# Editing a minibinder against 4-hydroxybenzoyl-CoA thioesterase

The target was 4-hydroxybenzoyl-CoA thioesterase from Alphaproteobacteria.

Target sequence: MPFKSKYMTRAEWADCDPLGQIFYPNYFRWFDIGTHTLLTAAGIPYEQVIEKYGLAGLPLVDAQASFRGRCRWTDHLEVESFISEFGRKSFTVTHNIWNDSLVAVEGKEIRIWGLFNPEDDTKLKAGEIPQEFKTIFA

Starting binder: GKEDEADGEELKRENEELAASMLSLDPALEISVSISRDENGFYVVDFHVRNPKASPDVDEMDVPSFDALEDIFRELPQR

Structure prediction before any mutation:
Amino acid sequence: MPFKSKYMTRAEWADCDPLGQIFYPNYFRWFDIGTHTLLTAAGIPYEQVIEKYGLAGLPLVDAQASFRGRCRWTDHLEVESFISEFGRKSFTVTHNIWNDSLVAVEGKEIRIWGLFNPEDDTKLKAGEIPQEFKTIFA
Amino acid sequence: GKEDEADGEELKRENEELAASMLSLDPALEISVSISRDENGFYVVDFHVRNPKASPDVDEMDVPSFDALEDIFRELPQR
């Protein structure tokens, strides 16, 4: 079982379209919060990951979502996040947005282990993910 | 059902609008939006965006700073 985090949210009217349904960019923002929550729950908030491993960042390069049900402004939602796959230089965070007992939205986001590029400071290089980091999320 | 069908069509349209907004910010993105039915007959809308200039598992390719999808998501309109 991978290490998982959960956070509760409730769609507010400001998160919704005029019909009371969640405005679609908010799902991706909730995924981003889910990733930060996951790292923090594991004891290594994003800023500490950057500092500890000398990273330039963890850029998001691939994002996907499957929308199976709608969420409405009165719904109480649970966002579950976990690292579902490690590549050599990247990792995938899976997000499930639970509306009651059903997964309403499933997201997958791929991030790169981003090192500073000494030859071009406007770019990042992909680095190998340390085994120590992988072990935290296993 | 008719309500489920209308919801699926609306979700697909909303995701197509999202794709158009993202492509206006970065035309190099590869985006797909599709609709299908699950085993229970309910609509599923799939959205997928990637930057073709970056690969999840490249050994020797730089990741350009502009290809960070989270920056693009932050530039999208809020309600």

All structures and binding effects described here were computed, not measured.

Round 1. The edit was Asp67 to Tyr, in the binder's second helix, where the aspartate only grazed target Leu60. The complex was predicted to be tighter than with the starting design, and this variant became the reference. Tyr67 lay against target Pro59, while binder Phe66 gained contacts with target Pro59, Ile112 and Leu124. A ring probably suited this nonpolar patch better than a charge.

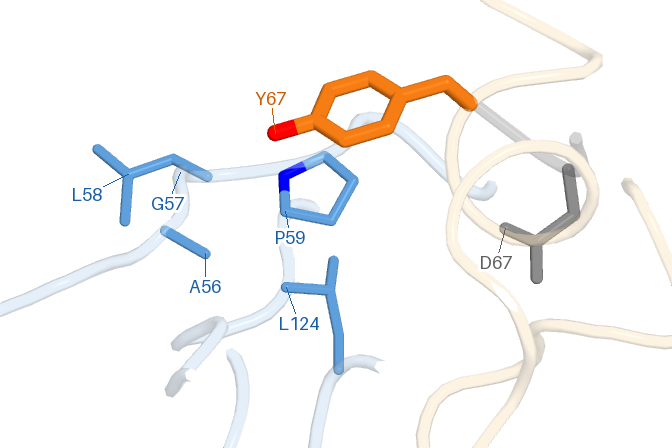
Asp67 to Tyr near target Pro59 and Leu124, with the old side chain gray, the new one orange and target residues blue. Throughout, dashed lines are the polar contacts of just the one model drawn; a bond that most other predictions lack is treated as absent in the text.

Round 2. Next door, binder Phe66 to Tyr altered the ring touching target Pro59, Ile112 and Leu124. With it in place, predicted binding stayed level, and the reference stood. Tyr66 made no lasting contact, suggesting that a ring here contributed little overall.

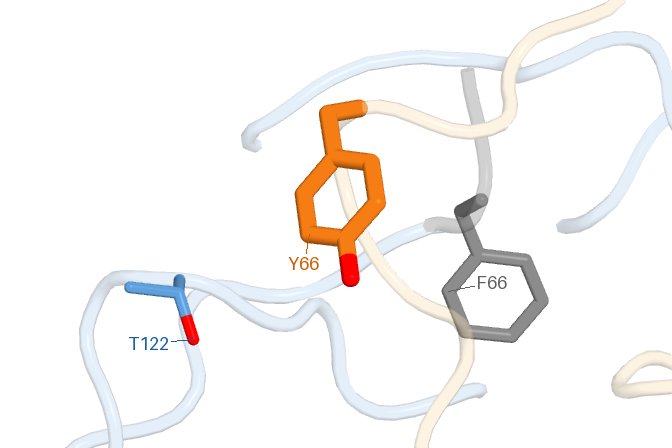
Phe66 to Tyr near target Thr122, with the old binder overlaid on the new pose.

Round 3. Binder Tyr67 to Phe removed the hydroxyl from the ring resting on target Pro59. Against the reference, it tied on predicted binding and was not kept. Phe67 touched target Gly57, Pro59 and Leu124, so the ring probably mattered more than the hydroxyl.

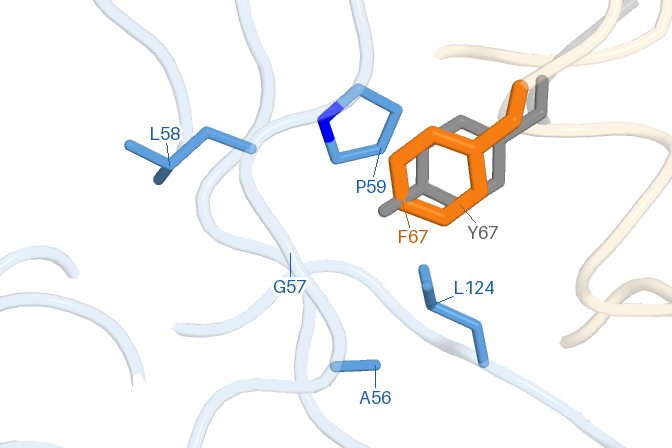
Tyr67 to Phe beside target Gly57, Pro59 and Leu124.

Round 4. A binder loop received Ser55 to Ala and Glu60 to Asp. The serine had brushed target Val61 and Ile112; the glutamate had hydrogen-bonded to target Asn117 and touched Lys123 and Lys125. The modelled complex was looser, and both edits were dropped. Asp60 kept the hydrogen bond and formed a salt bridge with target Lys125, but binder Phe66 lost target Ile112 and Leu124. Neither edit could be blamed alone.

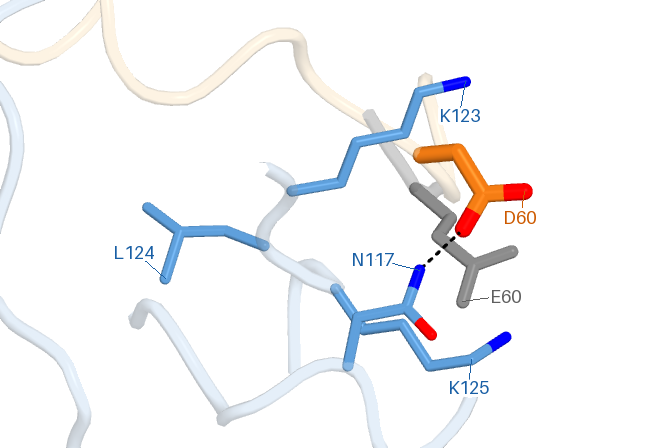
Glu60 to Asp beside target Asn117, Lys123 and Lys125.

Round 5. Leu11 to Met, in the binder's first helix, came with Asp62 to Pro, in a loop. The leucine had touched target Arg70, and the aspartate had skimmed target Thr122 and Lys123. With both in place, computed binding held steady, so the reference was unchanged. Met11 spread across target Phe67 through Arg70, but binder Tyr67 lost target Pro59, and gains may have cancelled losses.

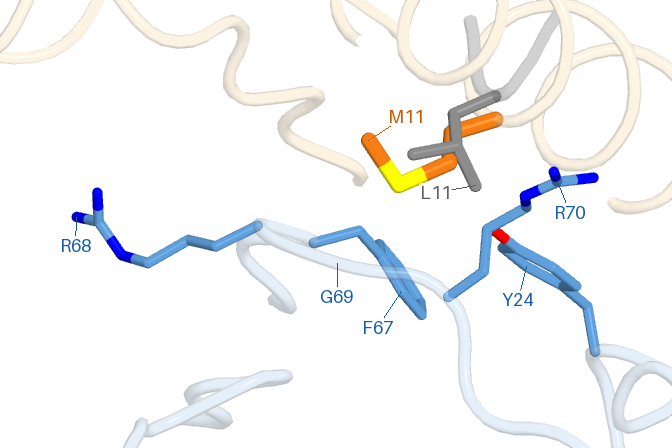
Leu11 to Met beside target Phe67, Arg68, Gly69 and Arg70.

Round 6. Binder Leu11 to Met was tried alone, again replacing the leucine against target Arg70. It won on predicted binding and entered the reference. The longer, flexible side chain covered target Phe67 through Arg70, and binder Leu18 gained target Pro25 and Phe28. This broader packing probably helped, which implies that Pro62 had offset the benefit in round 5.

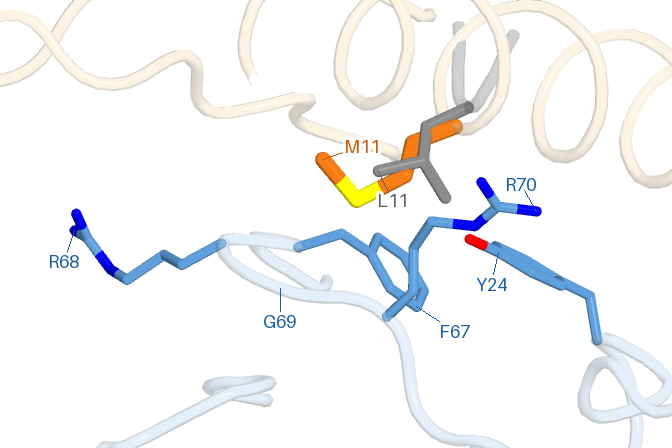
Leu11 to Met near target Tyr24 and Phe67 through Arg70.

Round 7. Leu69 to Trp enlarged a residue of the binder's second helix that sat against target Leu60, Val61 and Asp62. The complex was predicted to be looser, so leucine stayed. Trp69 also reached target Ala63, but binder Phe66 lost target Val61. The bulky ring may have unsettled neighboring packing.

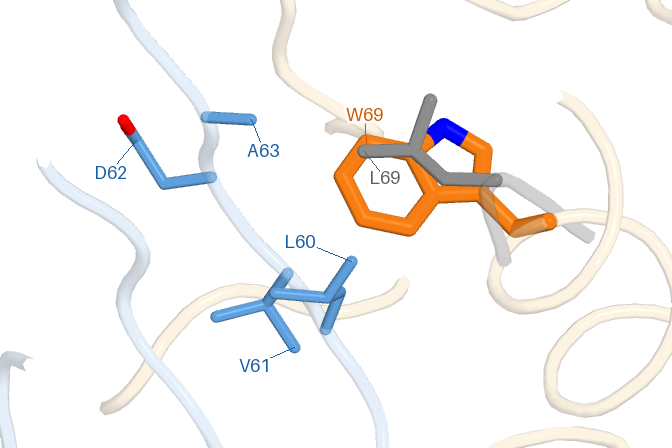
Leu69 to Trp beside target Leu60 through Ala63.

Round 8. Val49 to His changed the binder's second strand, where valine touched target Ala63 and shared a backbone hydrogen bond with it. With histidine in place, predicted binding fell sharply, and the edit was discarded. His49 kept both contacts and reached target Phe28, which binder Leu18 lost. A larger, polar ring probably fitted poorly in this nonpolar space.

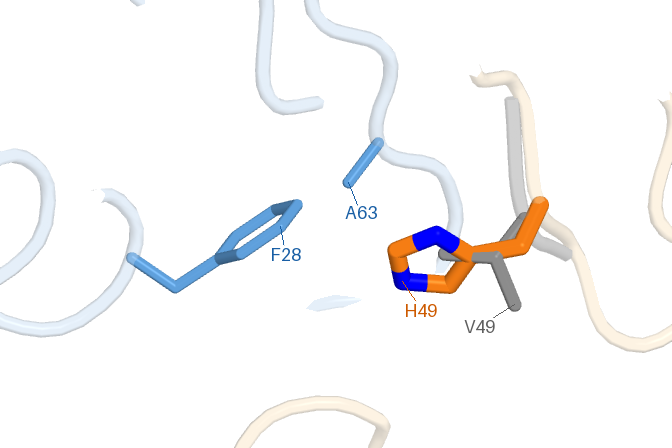
Val49 to His beside target Phe28 and Ala63.

Round 9. Pro77 to Ala, late in the binder's second helix, replaced a residue resting on target Pro25. Against the reference, it tied on modelled binding and was set aside. Ala77 still touched Pro25, so the proline ring seemed dispensable.

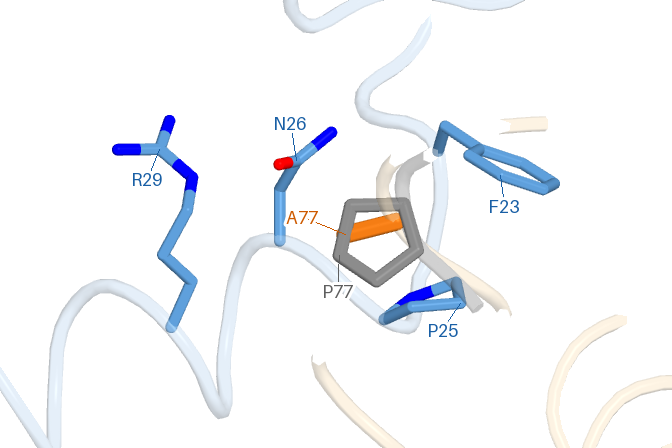
Pro77 to Ala near target Phe23, Pro25 and Asn26.

Round 10. Tyr67 to Ile and Leu76 to Pro changed residues in the binder's second helix that touched target Pro59 and Pro25, respectively. The computed complex was looser, and neither was kept. Pro76 retained its contact, whereas Ile67 had no stable partner. Losing the ring, straining the helix with proline, or both could have been responsible.

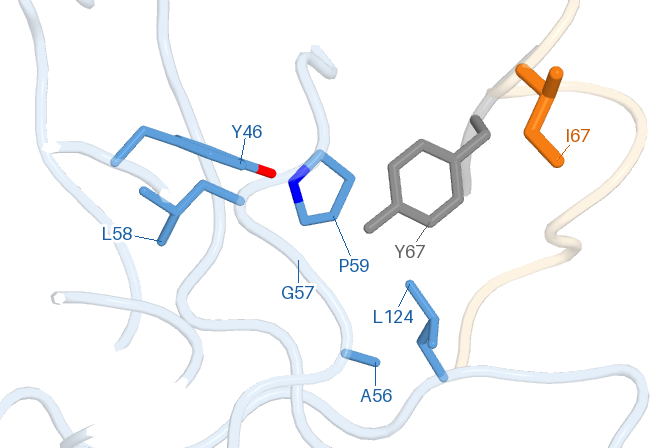
Tyr67 to Ile near target Tyr46, Pro59 and Leu124.

Round 11. Binder Phe66 to Ala removed the ring contacting target Pro59, Val61, Ile112 and Leu124. With alanine in place, predicted binding rose, and the edit was carried forward. Ala66 still touched Pro59 and Leu124, while binder Pro56 shifted from target Val61 and Ile110 to Lys89, Ser90 and Ile112. The smaller residue may have let the adjoining loop settle better.

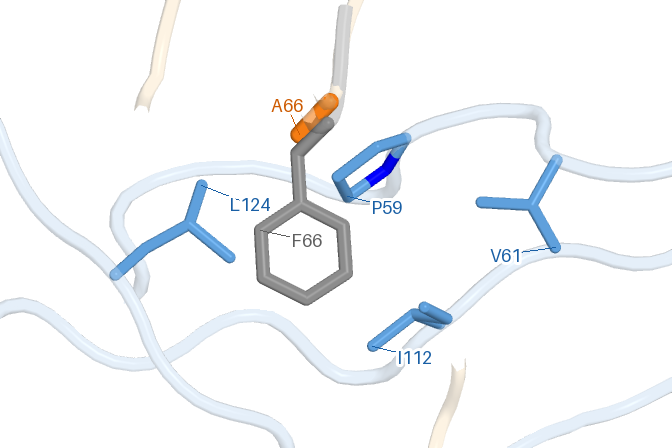
Phe66 to Ala among target Pro59, Val61, Ile112 and Leu124.

Round 12. Asn15 to Val, in the binder's first helix, accompanied Leu69 to Tyr. The asparagine had touched target Tyr24 and Phe67, and the leucine target Leu60 through Asp62. The pair lost heavily on predicted binding and was rejected. Both positions kept their partners, and Tyr69 hydrogen-bonded to the backbone of target Val61, but binder Pro56 lost target Lys89 and Ser90. Crowding at position 69 would fit round 7, though Val15 may have contributed.

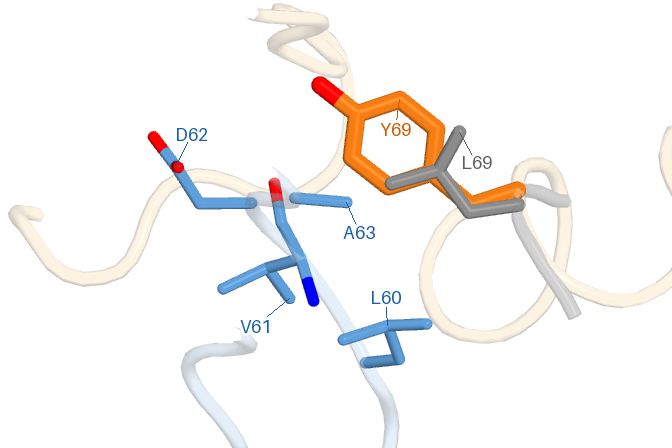
Leu69 to Tyr beside target Leu60 through Ala63.

Round 13. Glu14 to Ile, in the binder's first helix, removed a salt bridge to target Arg70, a hydrogen bond to target Tyr24 and a negative charge near target Asp17. The modelled complex was about as tight as before, so glutamate stayed. Ile14 touched only Tyr24; relief from repulsion may have balanced the lost polar bonds.

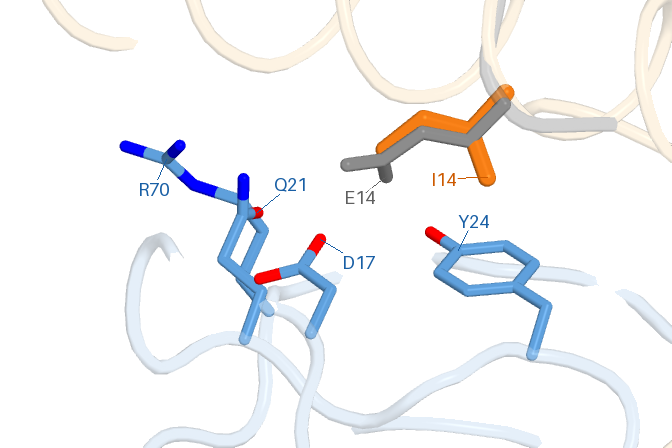
Glu14 to Ile near target Asp17, Tyr24 and Arg70.

Round 14. Binder Val49 to Phe and Tyr67 to Val replaced residues lying against target Ala63 and Pro59, respectively. With both in place, computed binding dropped steeply, and the reference stood. Phe49 kept the backbone bond but leaned on target Phe28, while Val67 made no persistent contact. Crowding at 49 and a missing ring at 67 were both plausible causes.

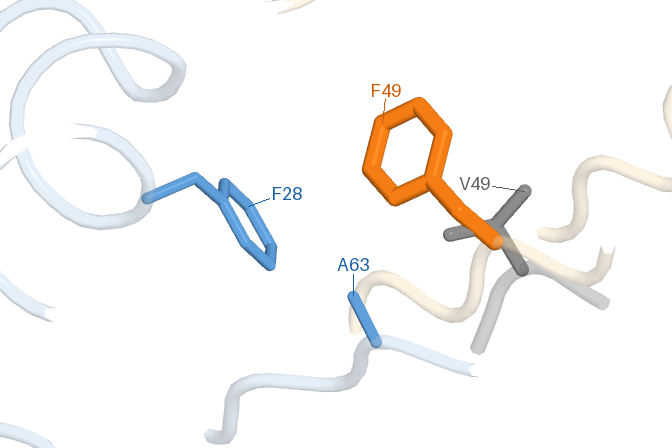
Val49 to Phe beside target Phe28 and Ala63.

Round 15. Lys2 to Ile, in the binder's opening loop, came with Pro77 to Ala. The lysine had no regular partner, and the proline now only skimmed target Phe23 and Pro25. The pair beat the reference on predicted binding, and both were kept. Ile2 lay against target Arg68 and Gly69, with a backbone hydrogen bond to Arg68, while Ala77 met target Pro25. Since Ala77 alone had tied, albeit on an earlier reference, Ile2 was the likelier contributor.

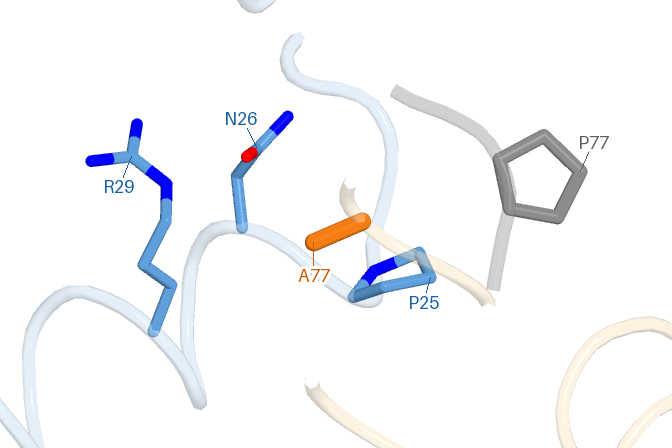
Pro77 to Ala near target Pro25, Asn26 and Arg29, with the old binder overlaid on the new pose.

Round 16. Asp7 to Glu and Glu70 to Asp changed the binder's first and second helices. Asp7 had made a salt bridge and a backbone hydrogen bond to target Arg70; Glu70 had bonded to target Arg111 and the Leu60 backbone, near Asp32. The complex was predicted to be about as tight, and neither edit was retained. Both salt bridges survived, suggesting that side-chain length mattered little.

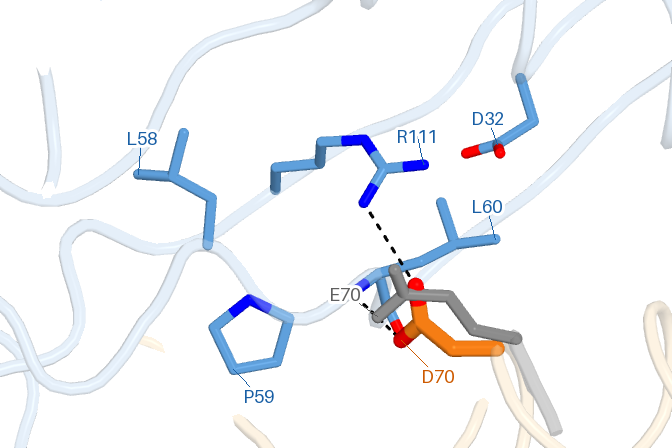
Glu70 to Asp near target Asp32, Leu60 and Arg111.

Round 17. Binder Asp7 to Tyr removed an acid paired with target Arg70. With tyrosine in place, expected binding stayed level, and aspartate remained. Tyr7 rested against Arg70, perhaps compensating for the salt bridges lost there and at binder Glu14.

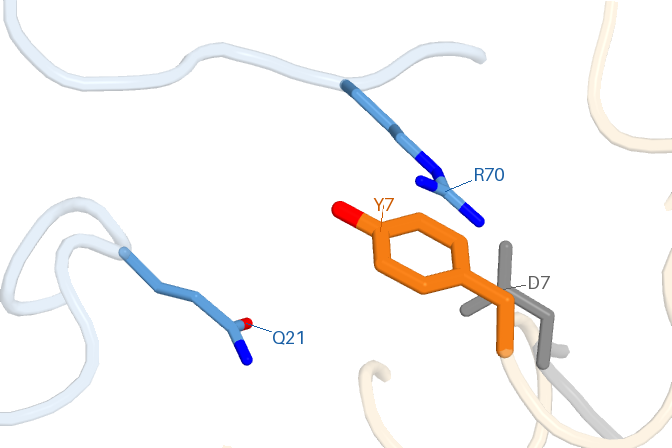
Asp7 to Tyr near target Gln21 and Arg70.

Round 18. Asp46 to Ser, in the binder's second strand, shortened a residue hydrogen-bonded to target Ser66. Against the reference, it tied on predicted binding and was left out. Ser46 only brushed target Ala65 and Ser66, so the hydrogen bond probably added little.

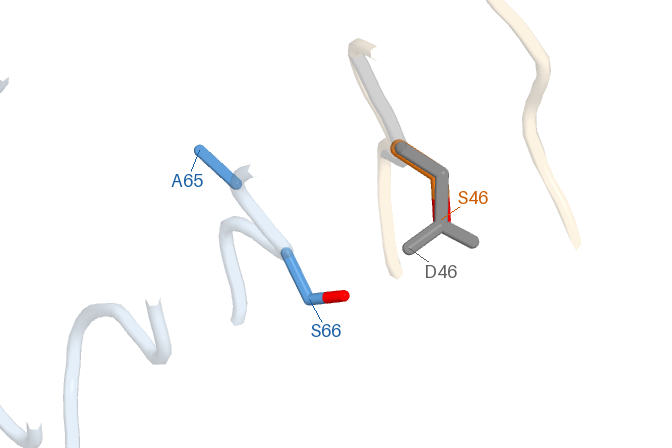
Asp46 to Ser beside target Ala65 and Ser66.

The best design was the reference from round 15, carrying Lys2 to Ile, Leu11 to Met, Phe66 to Ala, Asp67 to Tyr and Pro77 to Ala. It was predicted to bind far better than the start, and its interface was modelled with confidence.

Final binder: GIEDEADGEEMKRENEELAASMLSLDPALEISVSISRDENGFYVVDFHVRNPKASPDVDEMDVPSAYALEDIFRELAQR

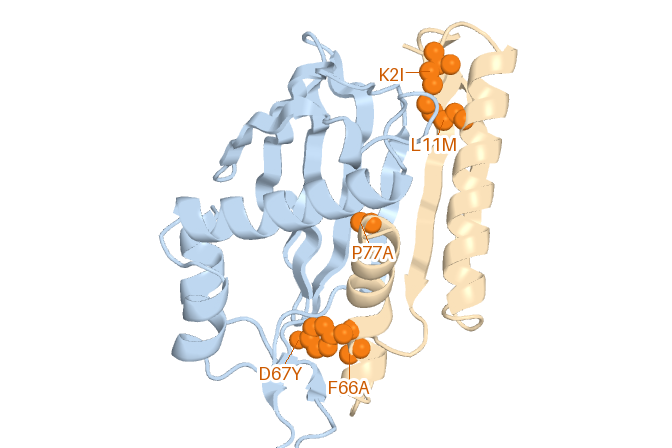
The final complex, with the target pale blue, the binder pale orange and side chains that differ from the start as orange spheres.

The predictions favored a binder whose second strand paired with the target, using the backbones of Val45, Phe47, Val49 and Asn51 against target Phe67, Ala65, Ala63 and Val61. Binder Leu18, Phe47 and Phe73 covered target Phe28, though these were never varied. Within this core, modest aliphatic side chains were preferred: every variant with a ring in place of binder Val49 or Leu69 fared worse, even when it added contacts.

Around target Pro59, the predictions favored an aromatic ring at binder position 67 beside a small alanine at 66. Along target Phe67 through Arg70, they favored methionine at binder position 11 and probably isoleucine at 2. Binder positions 7, 14, 46, 70 and 77 tolerated the replacements tried, although 70 was only tested as an acid. Besides bulk at 49 and 69, the results cautioned against branched aliphatic residues at 67, proline at 62 or 76, and Ala55 with Asp60, though those cautions rested on paired edits.